A binder for this HPt domain-containing protein from Desulfovibrionaceae has to cover a chemically mixed surface. The site is mostly helical, and its hydrophobic side chains lie among acidic groups, basic groups and histidines. The problem is to bury the greasy parts without stranding the neighbouring charges away from water or a partner. All structures and outcomes described here are computational predictions, and none has been tested experimentally.

Target sequence: MEKNMDFIDGSERFDLQSALDRFSGDHELLEEAISIFKEEAVKHLEGIQANMDQNELKIISEKAHTLKGECGAVGAVKAQAISLTVEKSANGGDFVEVQKLFPLLEKEILLAIKLLPEVRKQLNS

Starting minibinder, 86 residues: MSAKEAIKKLLKMLVKLAEAYREALKSGDKEEMERILKELKEAAKEMKKIKKSVQLDEEDGDIIDYKIAQVETYAAELEEAIAAAQ

Predicted starting complex, target first:
């Protein structure tokens, strides 16, 4: 069972150059955005998980929408893509797909928390 | 204002507000928390005005939505802390 999320490799996991460009090259702002991401992204994940236990698809969609933007701001593009799919699946009433996607989203968020600081250091321009 | 300028402005606002929020919450000072709560609510209104004033593609709109939602979350958490600090 290796179909959809296994196709997204490490080269598509992060795009911090695009995130830096969005901040007009301001490395300090990007660093602070990553710090905020590390503090807040887990809270949004926990919110999605809690609402899966309650089958609250509207709340799940709203939290996935927020997480999508949060991931985009820091260049966590793989997590962003999964958040979009969770949002769309929740809006479409597809709770089974949301349950399937959640562990993948959790993995990518935790990877972003761990790795984004190191990847940012490689942007020396 | 361009989309890039709007996103940079909103991120600067969020960074300052997050710092103010964390310090106010740690202080436990009800007057300081109320002052910062007012600033957070005013900032959320301004961020929404900025969102309406620029043309955005979907990704930039999502980023702005996230920043607004985060400021609104900080405000809600301060309201709870203020109520508990009576």
């Amino acid at each position: 069972m290796e179909k959809n999320m296994d196709f997204i490799d490490g080269s598509e996991r992060f795009d911090l150059q695009s995130a830096l460009d969005r901040f007009s090259g301001d490395h300090e702002l990007l660093e602070e955005a990553i710090s905020i991401f590390k503090e807040e992204a887990v809270k949004h994940l926990e919110g999605i998980q809690a609402n899966m236990d309650q089958n609250e698809l509207k709340i799940i969609s709203e939290k996935a929408h927020t997480l999508k933007g949060e991931c985009g701001a820091v260049g966590a593009v793989k997590a962003q893509a999964i958040s979009l799919t969770v949002e769309k699946s929740a809006n479409g009433g597809d709770f089974v797909e949301v349950q399937k996607l959640f562990p993948l989203l959790e993995k990518e968020i935790l990877l972003a928390i761990k790795l984004l600081p190191e990847v940012r250091k490689q942007l020396n321009s | 204002m361009s989309a890039k300028e709007a996103i940079k402005k909103l991120l600067k606002m969020l960074v300052k507000l997050a710092e103010a929020y964390r310090e106010a919450l740690k202080s436990g000072d009800k007057e300081e928390m109320e002052r910062i709560l007012k600033e957070l609510k005013e900032a959320a209104k301004e961020m929404k005005k900025i969102k309406k004033s620029v043309q955005l593609d979907e990704e930039d709109g999502d980023i702005i939505d996230y920043k607004i939602a985060q400021v609104e979350t900080y405000a809600a958490e301060l309201e709870e802390a203020i109520a508990a600090a009576q």

The starting design met the target with helices 1 and 3. On helix 1, the binder's I7, K8, L11, K12, L14 and V15 covered a stretch formed by the target's R22, F23, L29, E32, A33 and I36. Helix 3 was more polar: its E59 and D60 paired with the target's R22, D62 with K68, D65 with H65 and Q70 with E40. Among these, the binder's I63 and Y66 lay over the small target residues G69, G72 and A73.

The first variant, A18→S, outperformed the starting design in silico. The alanine, on helix 1, had only grazed the target's I36, and the serine made no consistent contact with the target, so the contacts did not explain the gain. Serine adds a hydroxyl with little extra bulk, which may suit the rim of a hydrophobic patch. This variant became the parent sequence.

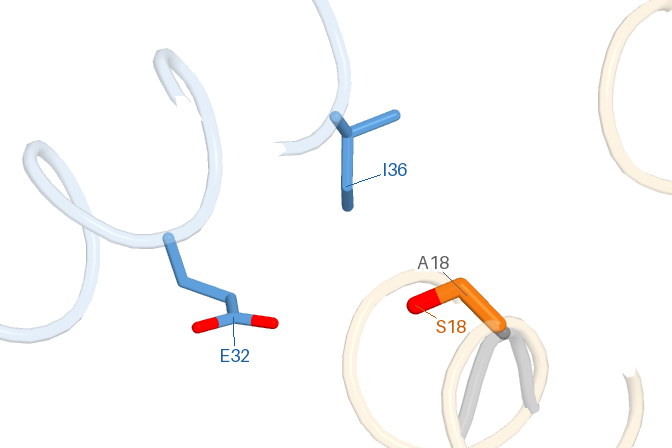
A18→S near the target's E32 and I36, with the old side chain in gray, the new one in orange and target residues in blue. Throughout, dashed lines are the polar contacts of just the one model drawn; a bond that most other predictions lack is treated as absent in the text.

D62→Q, on helix 3, ranked far lower than the parent sequence. The aspartate had rested against the target's K68 and formed a salt bridge with it, whereas the glutamine variant could not be placed on the target with confidence. Glutamine is both neutral and longer, so either the lost charge or the added reach could have been responsible.

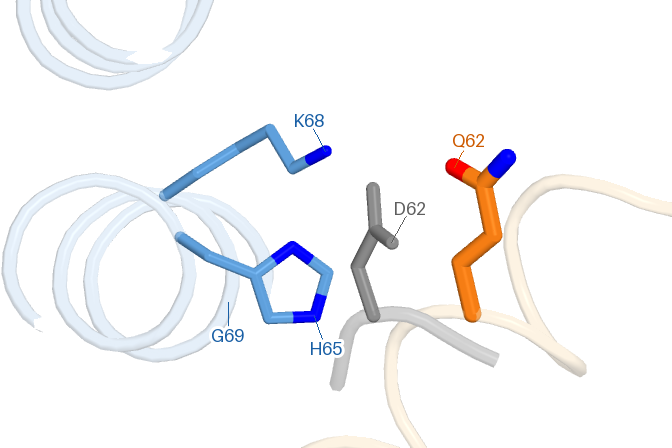
D62→Q with the target's H65, K68 and G69.

For L11→V, the predicted effect was strongly negative. In the parent sequence, this helix 1 leucine sat against the target's F23; with valine, no reliable complex emerged. Valine is still hydrophobic, but it is shorter and branches next to the backbone, so it probably could not reach the aromatic ring. It also favors a helix less than leucine does.

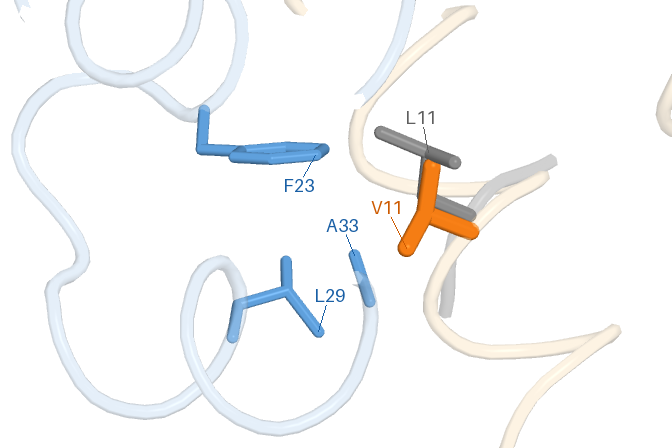
L11→V with the target's F23, L29 and A33.

I7→K was predicted to diminish binding sharply. The isoleucine, a turn earlier on helix 1, had lain against the target's R22, and the lysine left the binding mode uncertain. An arginine offers a hydrocarbon stem that isoleucine can cover. Lysine would bring a positive charge up to that already positive side chain, a plausible source of repulsion.

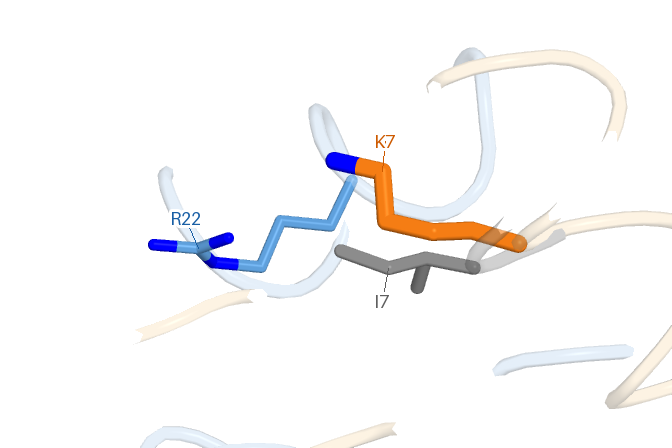
I7→K beside the target's R22.

The L11→E variant underperformed by a wide margin in silico. The leucine's contact with the target's F23 gave way to a complex too uncertain to interpret. Glutamate has more reach than valine, but it would put a carboxylate into a hydrophobic patch, where shedding water is costly. Together, these mutations suggested that position 11 needed both length and nonpolar character.

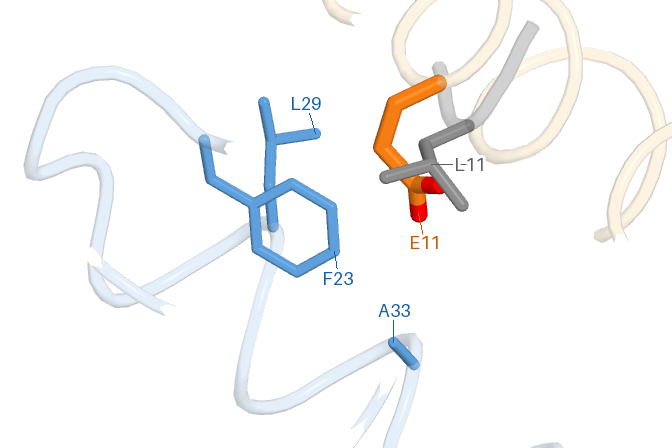
L11→E with the target's F23, L29 and A33.

D62→E ranked lower than the parent sequence, though the drop was less severe than with glutamine. The charge that had paired with the target's K68 was retained, yet the prediction did not settle on a dependable arrangement. Charge therefore seemed to be only part of the requirement. The extra methylene may have carried the carboxylate beyond the spot where aspartate met the lysine.

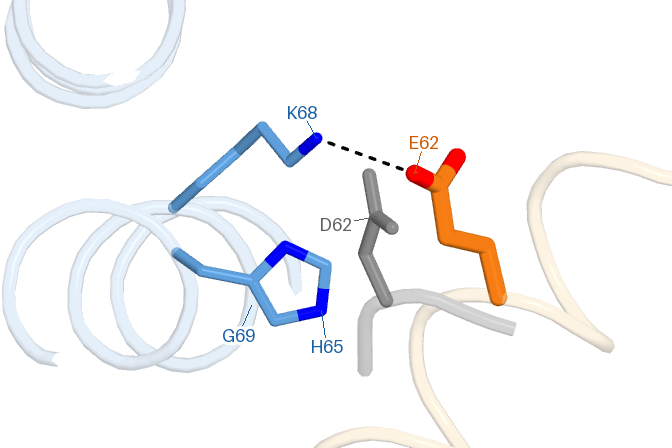
D62→E with the target's H65, K68 and G69.

The predicted effect of D65→L was negative. This helix 3 aspartate had touched the target's H65 and hydrogen bonded to it, while the leucine variant had no well-defined placement. Leucine has a similar branched shape but cannot make that bond, which suggested that the histidine was better served by a polar partner than by hydrophobic cover.

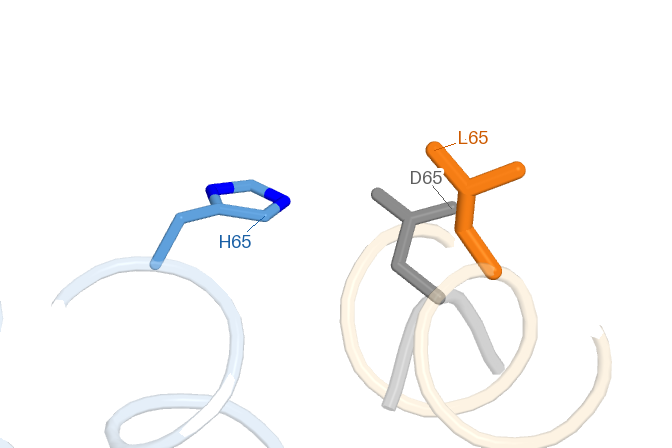
D65→L beside the target's H65.

E19→Y ranked far below the parent sequence. The glutamate, on helix 1, had made no persistent contact with the target, yet with tyrosine the complex could no longer be modelled confidently. No lost interaction at this position accounted for the result. A bulky ring at the edge of the interface may have been hard to accommodate, but that remained a guess.

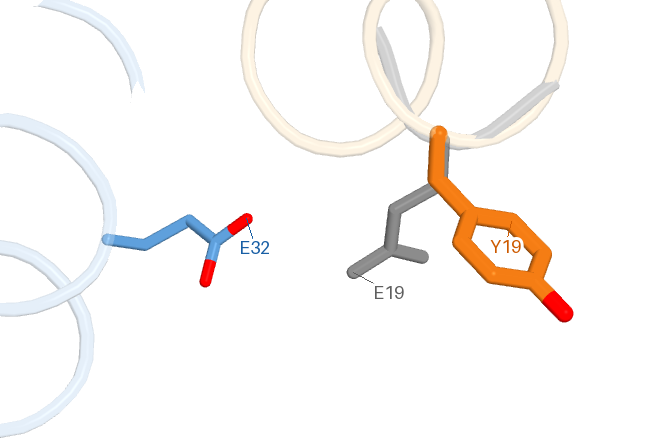
E19→Y, with the variant laid onto the earlier design's pose and the target's E32 drawn.

E59→A left the ranking essentially unchanged. Near the start of helix 3, the glutamate had leaned on the target's R22, formed a salt bridge with it and hydrogen bonded to the target's Q80. Alanine merely brushed R22. These interactions were apparently dispensable, perhaps because the binder's D60 could also pair with the arginine. The parent sequence kept E59.

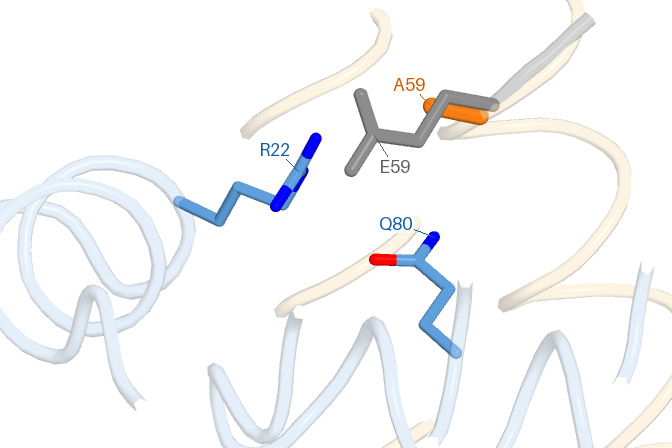
E59→A with the target's R22 and Q80.

Y74→V performed about as well as the parent sequence in silico. The helix 3 tyrosine had made only glancing contact with the target's E40, and valine made none that lasted. Contacts also shifted on helix 1. The binder's K8 gained a hydrogen bond to the backbone of the target's D21, and both K8 and L11 came against the target's R22. Meanwhile the binder's I7, K8 and L14 lost touch with R22, L29 and I36, respectively. These exchanges may have balanced out, and the mutation was not retained.

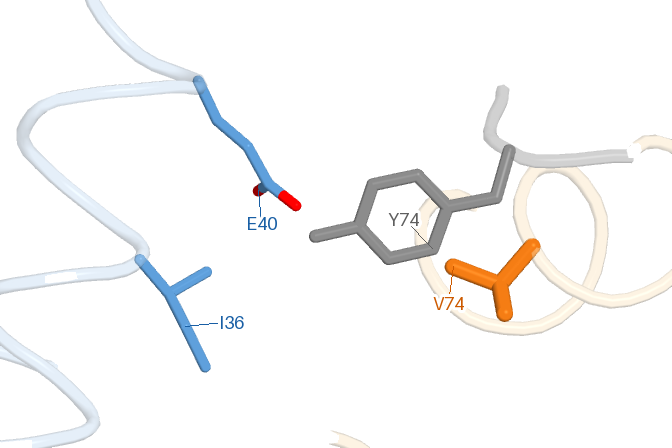
Y74→V with the target's I36 and E40.

L11→M was predicted to boost binding substantially. Where the parent's leucine had engaged only the target's F23, methionine spread across F23, L29 and A33, and the binder's Y74 also settled against the target's E40. A long, unbranched and flexible hydrophobic side chain probably fitted this patch better, consistent with the poor showing of short valine and charged glutamate. Leucine had reached the same residues in the starting design, so the quality of the fit may have mattered more than reach alone. The parent sequence now carried A18→S/L11→M.

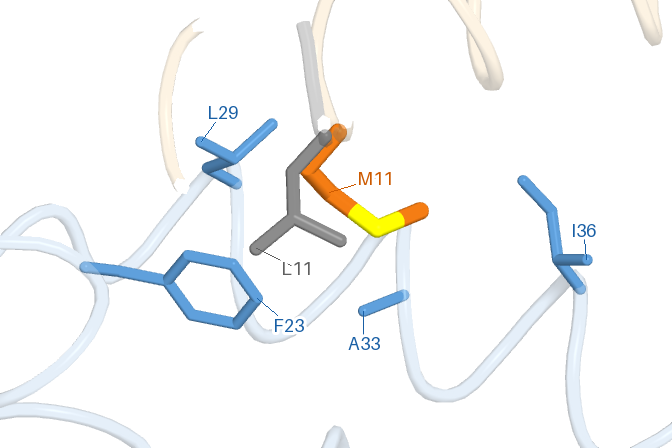
L11→M with the target's F23, L29, A33 and I36.

K26→A had a neutral predicted effect. Neither the lysine nor the alanine at this position, late in helix 1, engaged the target consistently. That was unsurprising for a residue away from the site, and the lysine stayed.

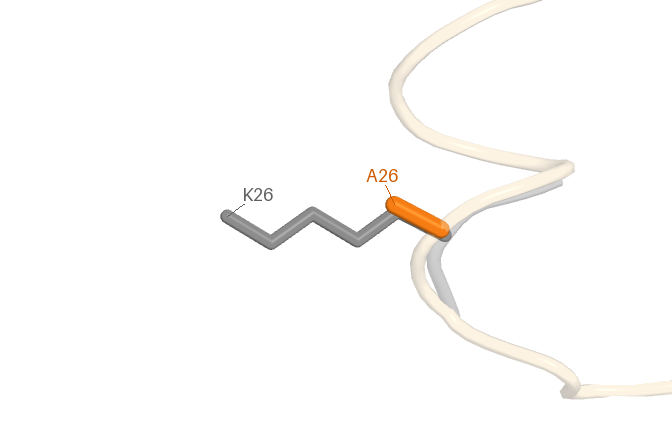
K26→A, with no target residue close enough to be drawn.

The E19→K variant ranked level with the parent sequence. Unlike the glutamate, the lysine formed a salt bridge with the target's E32, but the binder's Q70 lost a hydrogen bond that it had been making to the target's H44. The changes may have offset each other, or an ion pair at the rim may simply have been worth little. Since even a charge reversal was tolerated, the earlier tyrosine result was unlikely to reflect loss of the acid. This mutation was not carried forward.

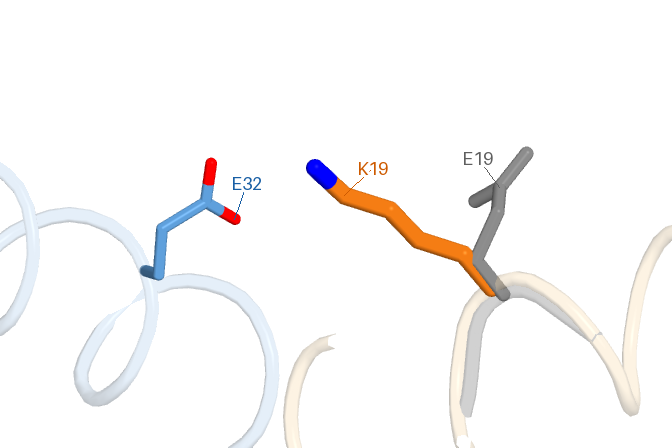
E19→K beside the target's E32.

Y74→F made no appreciable difference to the ranking. In the current parent sequence, the tyrosine both contacted and hydrogen bonded to the target's E40; phenylalanine preserved the contact but lacked the hydroxyl for the bond. Elsewhere, the binder's E77 gained a salt bridge with the target's K43, and its Q70 lost the bond to the target's H44. As with valine, position 74 appeared forgiving, and tyrosine was left in place.

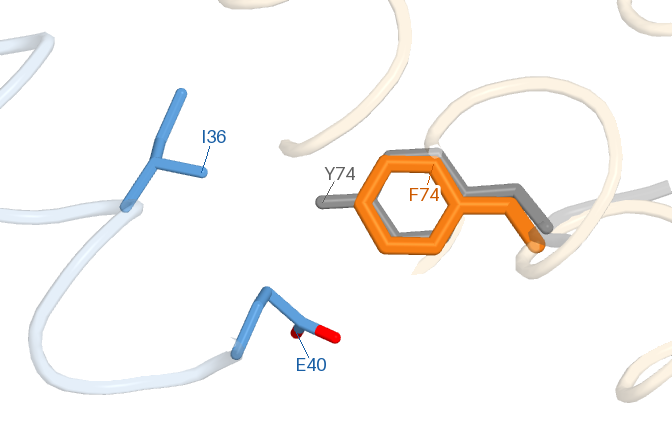
Y74→F with the target's I36 and E40.

L14→V underperformed heavily in silico. The helix 1 leucine had rested on the target's I36, which the shorter valine no longer reliably reached. The losses extended to helix 3, where the binder's Y66 parted from the target's A73, and Q70 lost its packing against E40 and its hydrogen bond to H44. The leucine thus seemed to help seat both helices on the target.

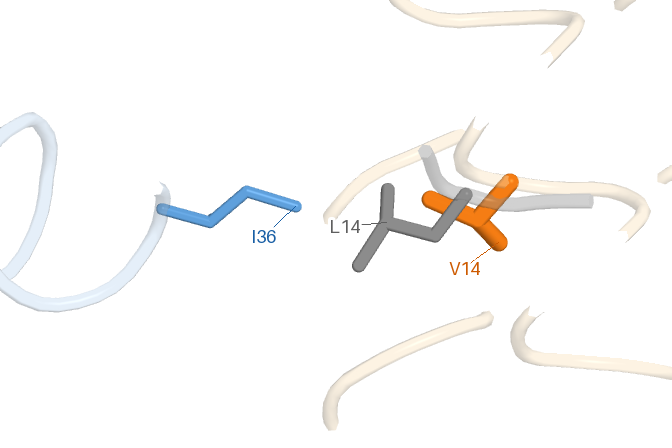
L14→V beside the target's I36.

T73→Q ranked higher than the parent sequence. The helix 3 threonine had no stable contact with the target, whereas glutamine hydrogen bonded to the target's E40 and H44. Its longer side chain ends in an amide that can both donate and accept, which likely suited this neighbouring acid and histidine. The binder's E77 also formed a salt bridge with the target's K43, while coming close to the like charge of E40. That bridge had appeared with Y74→F without a net gain, making the glutamine's own bonds the more likely explanation. The mutation was kept.

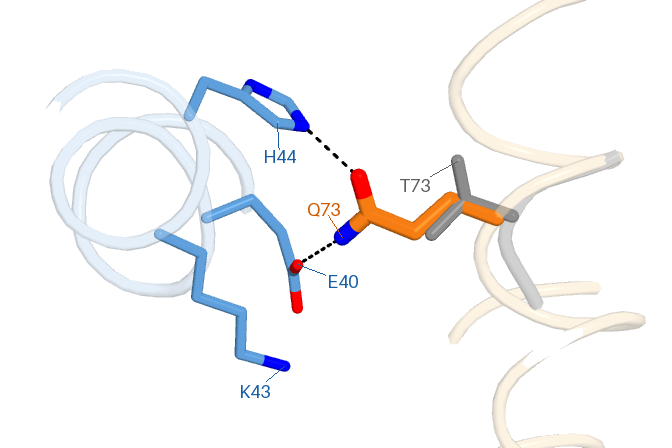
T73→Q with the target's E40, K43 and H44.

The best design overall was A18→S/L11→M/T73→Q, which ranked far higher than the starting design and had a confidently predicted interface. In this complex, the binder's S18 did lie against the target's I36, and its K8 formed a salt bridge with the target's D26.

Final sequence: MSAKEAIKKLMKMLVKLSEAYREALKSGDKEEMERILKELKEAAKEMKKIKKSVQLDEEDGDIIDYKIAQVEQYAAELEEAIAAAQ

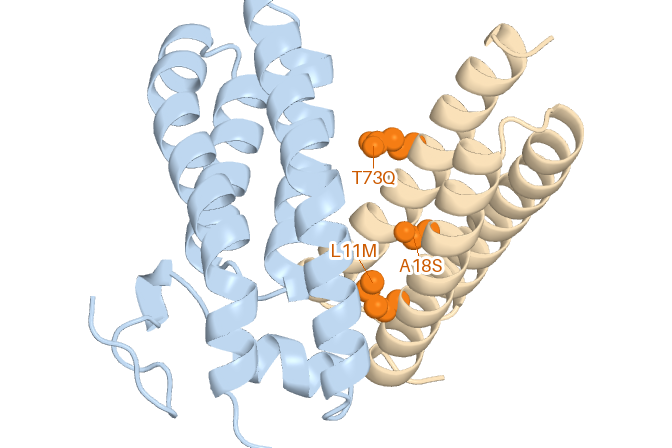
The whole final complex, with the target in pale blue, the binder in pale orange and the side chains that differ from the start as orange spheres.

Against this target, the predictions favored hydrophobic side chains with sufficient reach on the binder's helix 1: methionine at 11 across the target's F23, L29 and A33, leucine at 14 against I36, and isoleucine at 7 along R22. Serine was preferred to alanine at 18, for reasons that remained unclear. On helix 3 they favored closely matched polar groups: aspartate at 62 for the target's K68, aspartate at 65 for H65, and glutamine at 73 for E40 and H44. The binder's I63, Y66 and Q70 also lined the interface but were never varied, while positions 26, 59 and 74 tolerated the substitutions tried. The changes to avoid, by these predictions, were shortening 11 or 14 to valine, putting an acid at 11 or a lysine at 7, replacing the aspartate at 62 with a longer side chain even of the same charge, making 65 hydrophobic, and placing tyrosine at 19.